# Editing a nanobody against a YbaB/EbfC family protein

The target was a nucleoid-associated protein of the YbaB/EbfC family, from Chloroflexota.

Target sequence: MSRQKNKPNKLSKGAGGIKGKFKQIQQLKQMQEEMKKTRSALAKEVVTVVSSEGGVTIEITGDQRVENILISKEFFASVDAKSLEDVLVKSVNEAIEQSQSLAASRLEKLTSGLGLGLS

Starting nanobody, numbered sequentially along the chain: QVQLQESGGGLVQPGGSLRLSCAASGSTDSILRTGWYRQAPGKQREQVATILRNGGIKYADSVKGRFTISRDNAKNTVYLQMNSLKPEDTAVYYCNARRVSSSGEVVNSWGQGTQVTVSS

Co-folded model of the target and the binder:
Amino acid sequence: MSRQKNKPNKLSKGAGGIKGKFKQIQQLKQMQEEMKKTRSALAKEVVTVVSSEGGVTIEITGDQRVENILISKEFFASVDAKSLEDVLVKSVNEAIEQSQSLAASRLEKLTSGLGLGLS
Amino acid sequence: QVQLQESGGGLVQPGGSLRLSCAASGSTDSILRTGWYRQAPGKQREQVATILRNGGIKYADSVKGRFTISRDNAKNTVYLQMNSLKPEDTAVYYCNARRVSSSGEVVNSWGQGTQVTVSS
Repeated sequence: MSRQKNKPNKLSKGAGGIKGKFKQIQQLKQMQEEMKKTRSALAKEVVTVVSSEGGVTIEITGDQRVENILISKEFFASVDAKSLEDVLVKSVNEAIEQSQSLAASRLEKLTSGLGLGLS
Repeated sequence: QVQLQESGGGLVQPGGSLRLSCAASGSTDSILRTGWYRQAPGKQREQVATILRNGGIKYADSVKGRFTISRDNAKNTVYLQMNSLKPEDTAVYYCNARRVSSSGEVVNSWGQGTQVTVSS
């Protein structure tokens, strides 16, 4: 790809005066509002992770707040504290990873929709 | 499997009160959260109030301070006390339980809905 070094010839043009500054301000405000909406939506979105053994379920928000943990009666009766701790570590980390993936996906959509192209 | 039985809907004047009940039966120990949703004609179903397994509570902004969700674990019943009712609260109210199925999948169980009408 041939990259033009057109430092945004807009930098050198007086035509970017008041209208150019006004557009930049509007784009910044739009980005701020969209970022606020995205973070607010993530705080309300819930990702649910069920352990591979099926005995532990974790609900976590898109902003990495664990909201809920369910340990089934059957699983609880079948394990000791050490086994439960091991499953919890794995399950909490999986929940964090899935929450991070959700947040990354929303940020990718946001930056693509605003033309920021961050990745 | 979880079954939800709603009751308590009806017609009231603005400023009035109603108490909705949602009795759960079946595999209730699989429930992650129980809550109330509402749907007015032509609108999307929206969350009203939810109580989590650990006791955490969430409200829609439009009902905070007027509605109170509570739970009686001995009866497996969740209540929605609705005070200071407004015409915009008119809707079918649904009880929902988000739960984990025997196959480990997260599923939702819904009640049949109960009509709440607030009109002068």

Every structure and binding effect described here was computed, not measured.

## CDR1 and CDR3 near target Thr57 and Leu70

The first mutant combined Ile31→Val and Val100→Ala in the binder. Ile31 had grazed target Leu70, and Val100 had rested on target Thr57. In the prediction, the pair seemed to diminish affinity. Val31 made no lasting contact, while Ala100 still reached Thr57. Both edits removed nonpolar bulk, which may have loosened the fit, but their effects could not be separated.

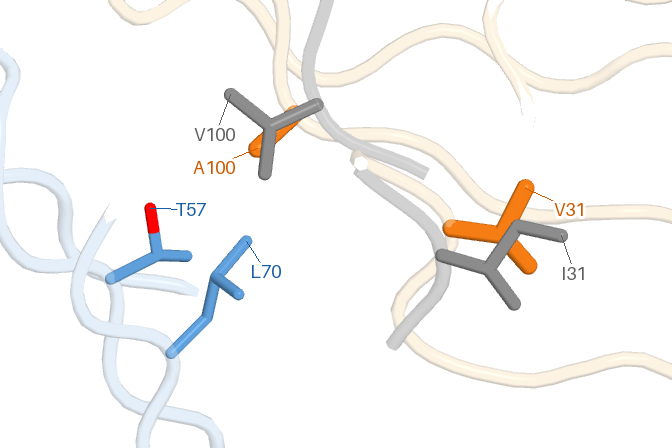
Ile31→Val and Val100→Ala with target Thr57 and Leu70, showing old side chains in gray, new ones in orange and target residues in blue. Each close-up shows one of several predicted models, with close polar atoms joined by dashes; the text goes by what most predictions agree on, which may be fewer bonds.

## CDR2 and the contacts around target Glu59 and Glu67

Gly56→Leu changed a CDR2 residue that had no consistent contact with the target. Carrying it, the nanobody was predicted to be a stronger binder than the starting design, and it became the running best. Leu56 had no consistent contact in this model either, so the interface did not explain the gain. Replacing a flexible glycine may have steadied the loop.

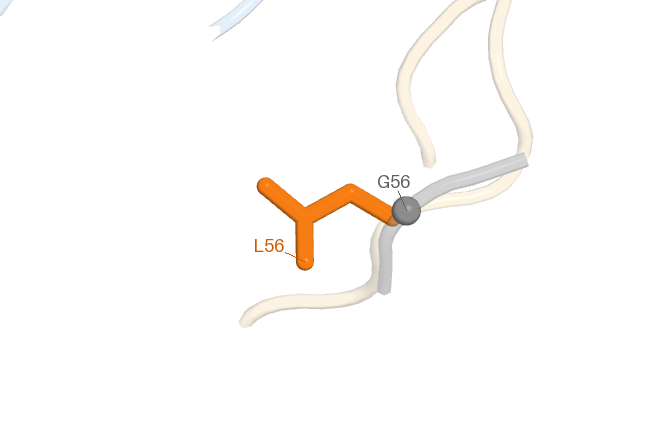
Gly56→Leu, with no target residue near enough to be drawn.

Arg33→Pro and Leu52→Ile came together. Binder Arg33 had formed salt bridges with target Glu59 and Glu67, and Leu52 had lain against target Glu67 and Asn68. In simulations of the complex, this mutant was predicted to bind far less favorably than the running best and was dropped. It could not be placed reliably on the target. Proline removed the charge facing two carboxylates and also restricted the backbone, a plausible cause, although Ile52 may have contributed.

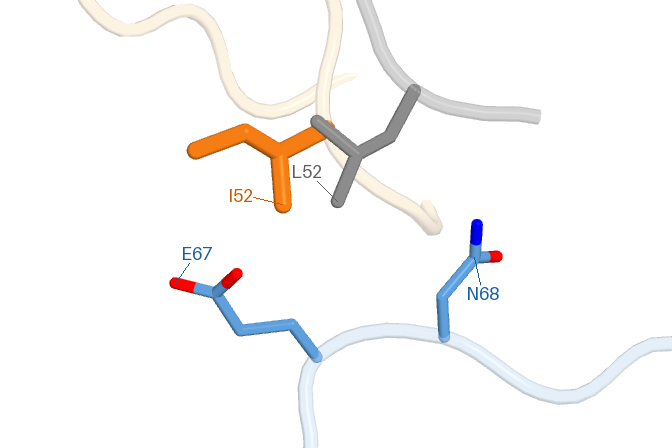
Leu52→Ile, laid onto the earlier design's pose, with target Glu67 and Asn68.

Arg98→Lys altered a CDR3 residue that hydrogen-bonded to target Thr48 and paired with target Glu59. The edit seemed to enhance modelled affinity and was carried forward. Lys98 kept both interactions, so the contacts gave no clear reason. Its compact charged tip may have fitted between these partners more easily than arginine's broad guanidinium group.

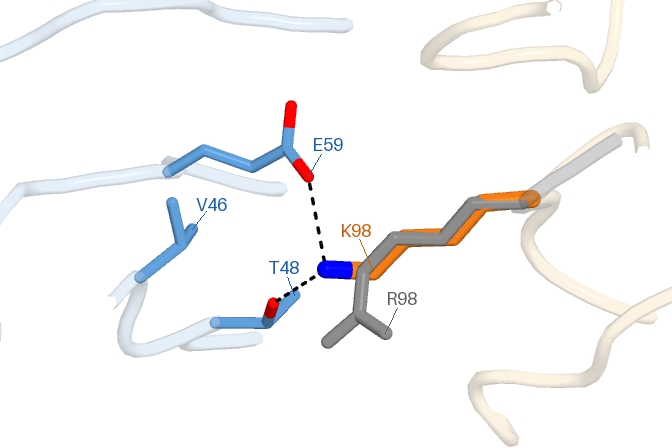
Arg98→Lys with target Val46, Thr48 and Glu59.

## The loops near target Val50 and Leu70

The next mutant paired Arg53→His with Gly104→Asn. Binder Arg53 had leaned on target Leu70, and Gly104 had only brushed target Val50. With both edits, the nanobody was predicted to be a stronger binder, and it became the running best. His53 stayed on Leu70, Asn104 settled against Val50, and binder Val100 traded a contact with Leu70 for one with Val50. Fuller coverage of that nonpolar valine may have helped, but neither edit was tested alone.

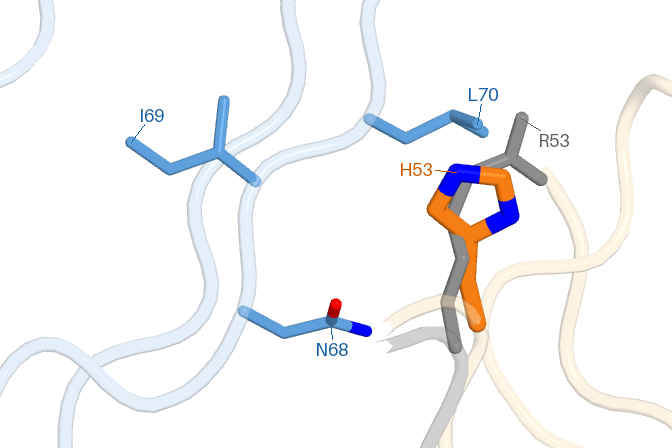
Arg53→His with target Asn68, Ile69 and Leu70.

Ser30→Gly removed a CDR1 side chain that had been in slight contact with target Leu70. In simulations, the mutant's computed binding was about as favorable as that of the running best, which stayed unchanged. Gly30 skimmed Leu70 just as lightly, suggesting that the serine hydroxyl had added little.

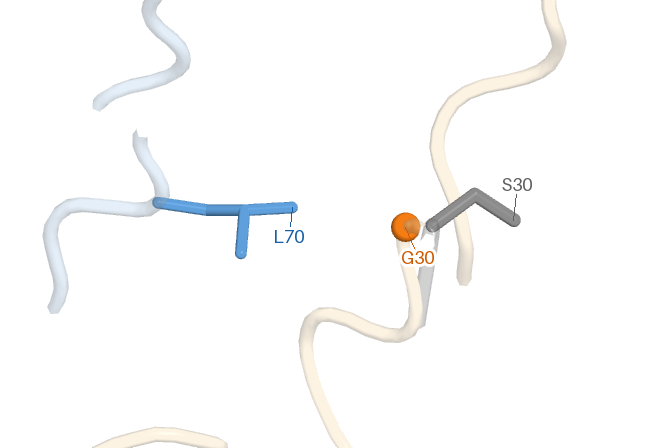
Ser30→Gly with target Leu70.

## CDR2 beside target Glu67 and Asn68

Leu52→Glu replaced the binder leucine lying against target Glu67 and Asn68. It seemed to diminish predicted affinity and was not kept. Glu52 hydrogen-bonded to Asn68, and binder Asn54 gained a contact there too. However, the new carboxylate sat close to target Glu59 and Glu67, binder Arg33 lost both salt bridges, and binder Leu32 lost contact with Glu59. Disruption of this charged cluster probably outweighed the added hydrogen bond.

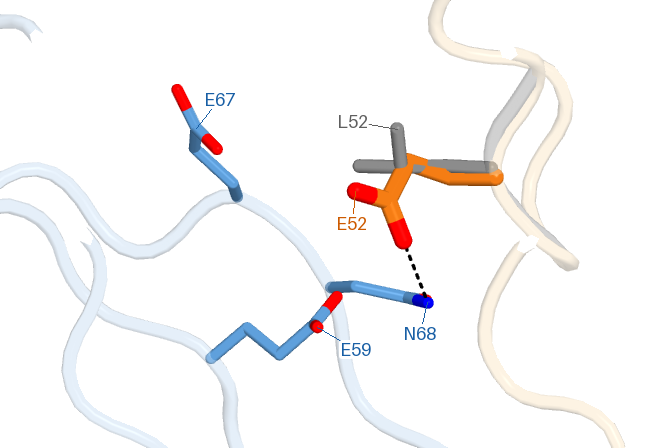
Leu52→Glu with target Glu59, Glu67 and Asn68.

Ile57→Lys changed a CDR2 residue with no regular target contact. Carrying it, the nanobody was predicted to bind much like the running best, and the edit was set aside. Lys57 found no partner either, so extra positive charge apparently offered little unless it reached a target carboxylate.

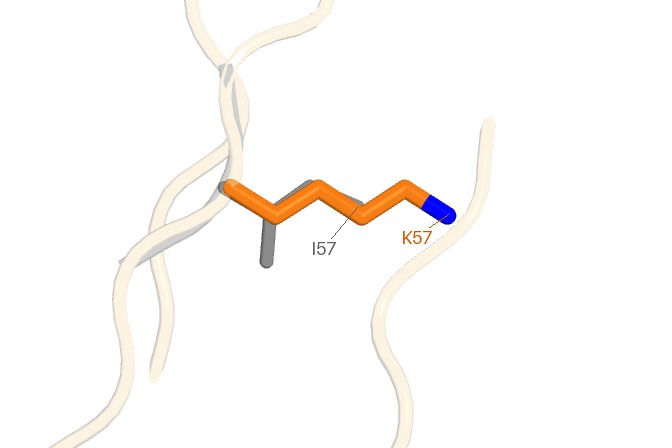
Ile57→Lys, with no target residue near enough to be drawn.

## CDR1 and CDR3 around target Glu59

Lys98→Phe replaced the binder lysine that linked target Thr48 and Glu59. In simulations, this mutant was predicted to bind less favorably than the running best and was discarded. The ring rested on Thr48 but could supply neither the hydrogen bond nor the salt bridge, and binder Arg33 also lost its pairing with target Glu67. Nonpolar contact appeared to be a poor substitute for charge here.

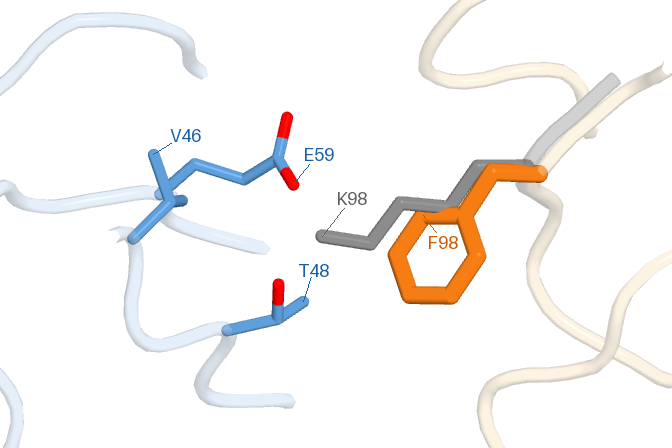
Lys98→Phe with target Val46, Thr48 and Glu59.

Asp29→Glu was combined with Arg33→Ile. In the running best, binder Asp29 formed a salt bridge with target Lys73, while Arg33 bridged target Glu59 and Glu67. The pair seemed to diminish predicted affinity sharply and was rejected. No dependable bound arrangement emerged. Glu29 preserved its charge whereas Ile33 did not, making the loss of arginine the likelier cause, though this was not isolated.

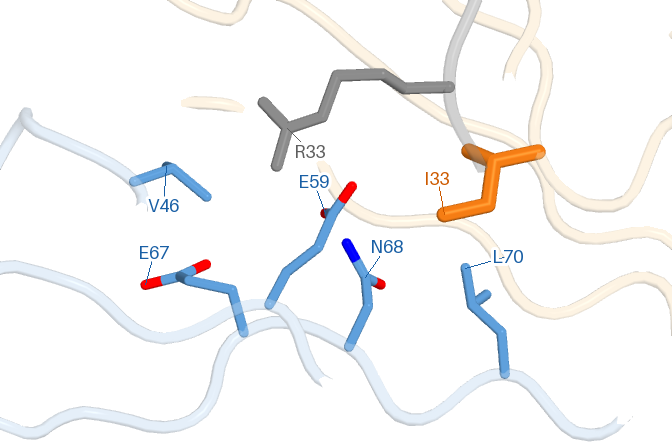
Arg33→Ile with target Val46, Glu59, Glu67, Asn68 and Leu70.

Arg33→Ile was then paired with Leu56→Tyr. Binder Arg33 had engaged the same two glutamates, and Leu56 by this stage lay against target Glu67. Carrying these edits, the nanobody was predicted to be a far weaker binder than the running best, and neither was kept. Its position on the target was again uncertain. Tyrosine's share was unknown, but the same result had now followed every replacement of Arg33, whatever the accompanying edit, pointing to the arginine as an anchor.

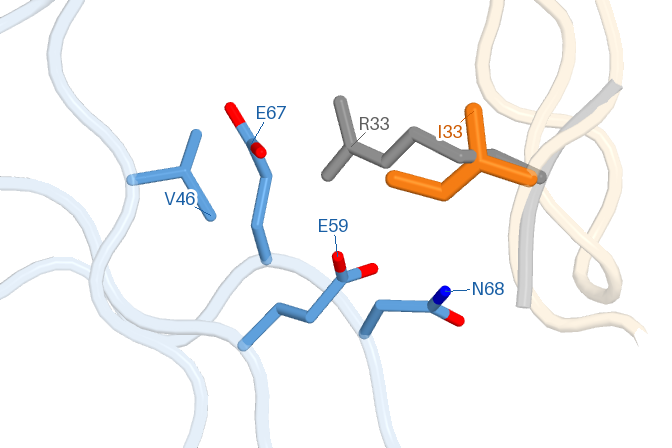
Arg33→Ile, laid onto the earlier design's pose, with target Val46, Glu59, Glu67 and Asn68.

Asp29→Ser and Leu32→Ile were made together in CDR1. Asp29 had paired with target Lys73. Leu32 had nestled against target Thr57, Glu59 and Leu70, with a backbone hydrogen bond to target Asn68. Simulations of the complex predicted that the mutant would bind less favorably than the running best, and it was dropped. Ser29 made no lasting contact, and Ile32 lost Leu70 while keeping its other partners. Either loss could have mattered.

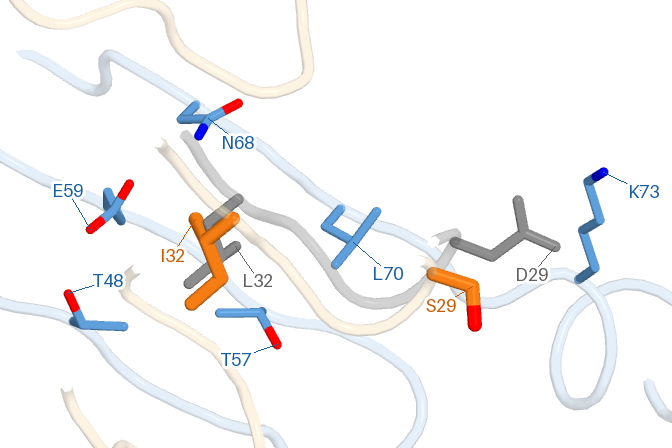
Asp29→Ser and Leu32→Ile with target Thr48, Thr57, Glu59, Asn68, Leu70 and Lys73.

Lys98→Leu returned to the binder residue bonded to target Thr48 and Glu59. It seemed to diminish modelled affinity greatly, so lysine stayed. Leu98 scarcely reached either partner. Elsewhere, binder Leu32, Arg33 and Val100 lost their contacts with target Glu59, Glu67 and Val50, respectively. Leucine lacked the charge, as phenylalanine had, and also lacked the ring's fuller contact with Thr48, which may explain the larger setback.

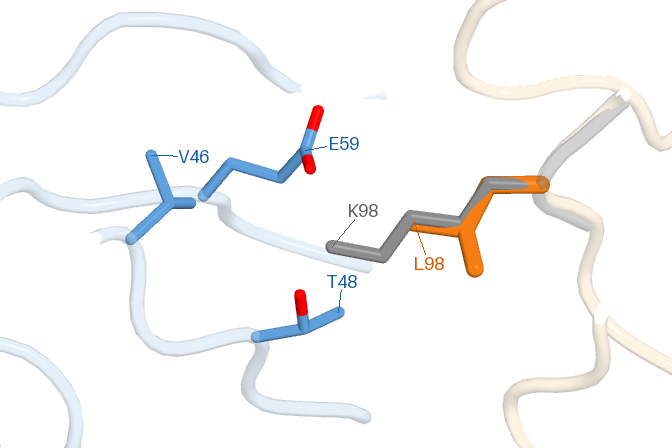
Lys98→Leu with target Val46, Thr48 and Glu59.

## CDR1 and CDR2 on either side of target Asn68

Leu32→Ile was next made alone, at the binder position touching target Thr57, Glu59, Asn68 and Leu70. Carrying it, the nanobody was predicted to be a weaker binder, and the running best stood. Ile32 again lost only Leu70. Isoleucine branches closer to the backbone than leucine and probably could not span the same surface. Since this edit sufficed for a decline, the earlier double mutant left the value of Asp29 unsettled.

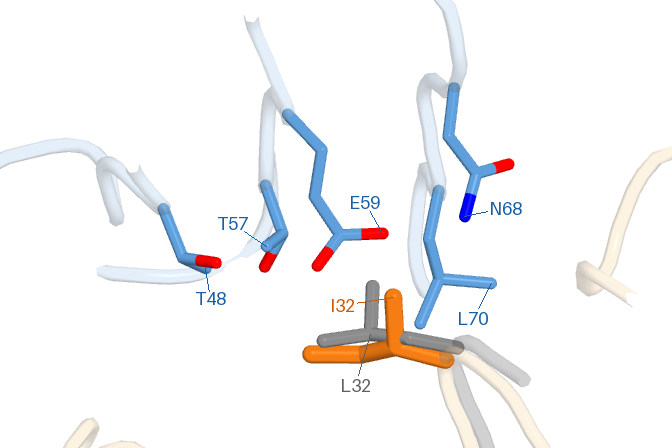
Leu32→Ile with target Thr48, Thr57, Glu59, Asn68 and Leu70.

Leu52→Lys and Leu56→Phe changed two CDR2 leucines that rested on target Glu67, with Leu52 also touching target Asn68. In simulations, the mutant was computed to bind far less favorably than the running best and was rejected. Lys52 kept its contacts and added salt bridges to target Glu59 and Glu67, but Phe56 only grazed Glu67. Binder Arg33 lost its bridge to Glu67, and binder Leu32 lost Glu59. Like Glu52, the lysine may have disturbed the existing charge pairing, although Phe56 could also have been responsible.

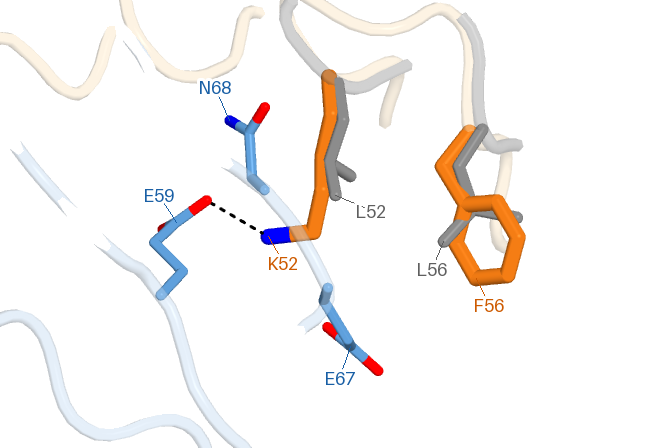
Leu52→Lys and Leu56→Phe with target Glu59, Glu67 and Asn68.

Leu32→Gln put an amide where the binder leucine had met target Thr57, Glu59 and Leu70. It seemed to diminish predicted affinity markedly and was not kept. Gln32 retained Thr57, Leu70 and the backbone bond to target Asn68, but lost Glu59. Partly burying a polar group without a new hydrogen bond was probably costly.

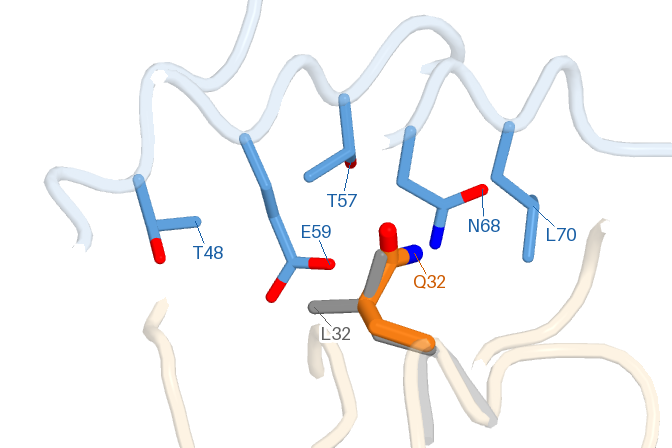
Leu32→Gln with target Thr48, Thr57, Glu59, Asn68 and Leu70.

Leu32→Glu placed a carboxylate at the same site, among target Thr57, Glu59 and Leu70. Carrying it, the nanobody was predicted to be a far weaker binder than the running best, and leucine stayed. The model gave no trustworthy placement. Burying a negative charge beside Glu59 would be expected to add repulsion to the loss of leucine's nonpolar fit.

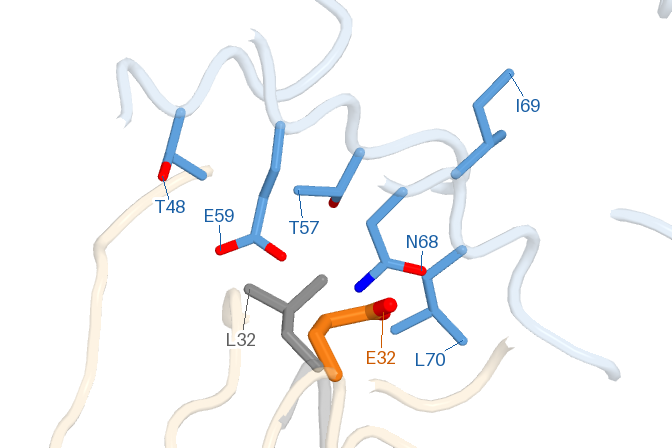
Leu32→Glu, laid onto the earlier design's pose, with target Thr48, Thr57, Glu59, Asn68, Ile69 and Leu70.

## The interface as a whole

The best design carried Gly56→Leu, Arg98→Lys, Arg53→His and Gly104→Asn. It was predicted to bind far better than the starting nanobody, with a confidently modelled interface.

Final sequence: QVQLQESGGGLVQPGGSLRLSCAASGSTDSILRTGWYRQAPGKQREQVATILHNGLIKYADSVKGRFTISRDNAKNTVYLQMNSLKPEDTAVYYCNAKRVSSSNEVVNSWGQGTQVTVSS

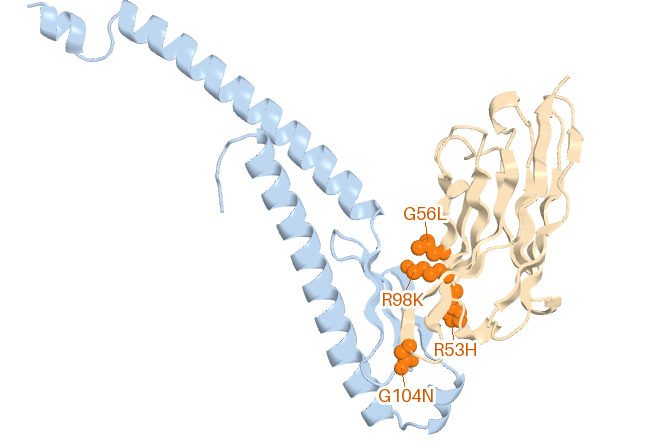
The whole final complex, with the target in pale blue, the binder in pale orange and side chains that differ from the start as orange spheres.

The predictions favored well-placed positive charges on this mostly β-strand face of the target: binder Arg33 bridging target Glu59 and Glu67, and binder Lys98 joining target Thr48 and Glu59. Binder Lys58 and Asn54 also engaged Glu67, and Asp29 paired with target Lys73, though none of these was tested alone.

Around the charges, the models favored closely fitting neutral side chains. Binder position 32 preferred leucine, spanning target Thr57, Glu59 and Leu70, and binder positions 52 and 56 did best as leucines beside Glu67. Binder His53 covered Leu70, while Val100, Asn104 and Val106 covered the patch formed by target Thr48, Val50 and Thr57. Binder positions 30 and 57 tolerated the edits tried.

The predictions disfavored removing the charge at binder position 33 or 98, putting isoleucine or a polar residue at 32, and bringing acids near the target's glutamates. Even added salt bridges brought no predicted gain in a mutant that lost established contacts.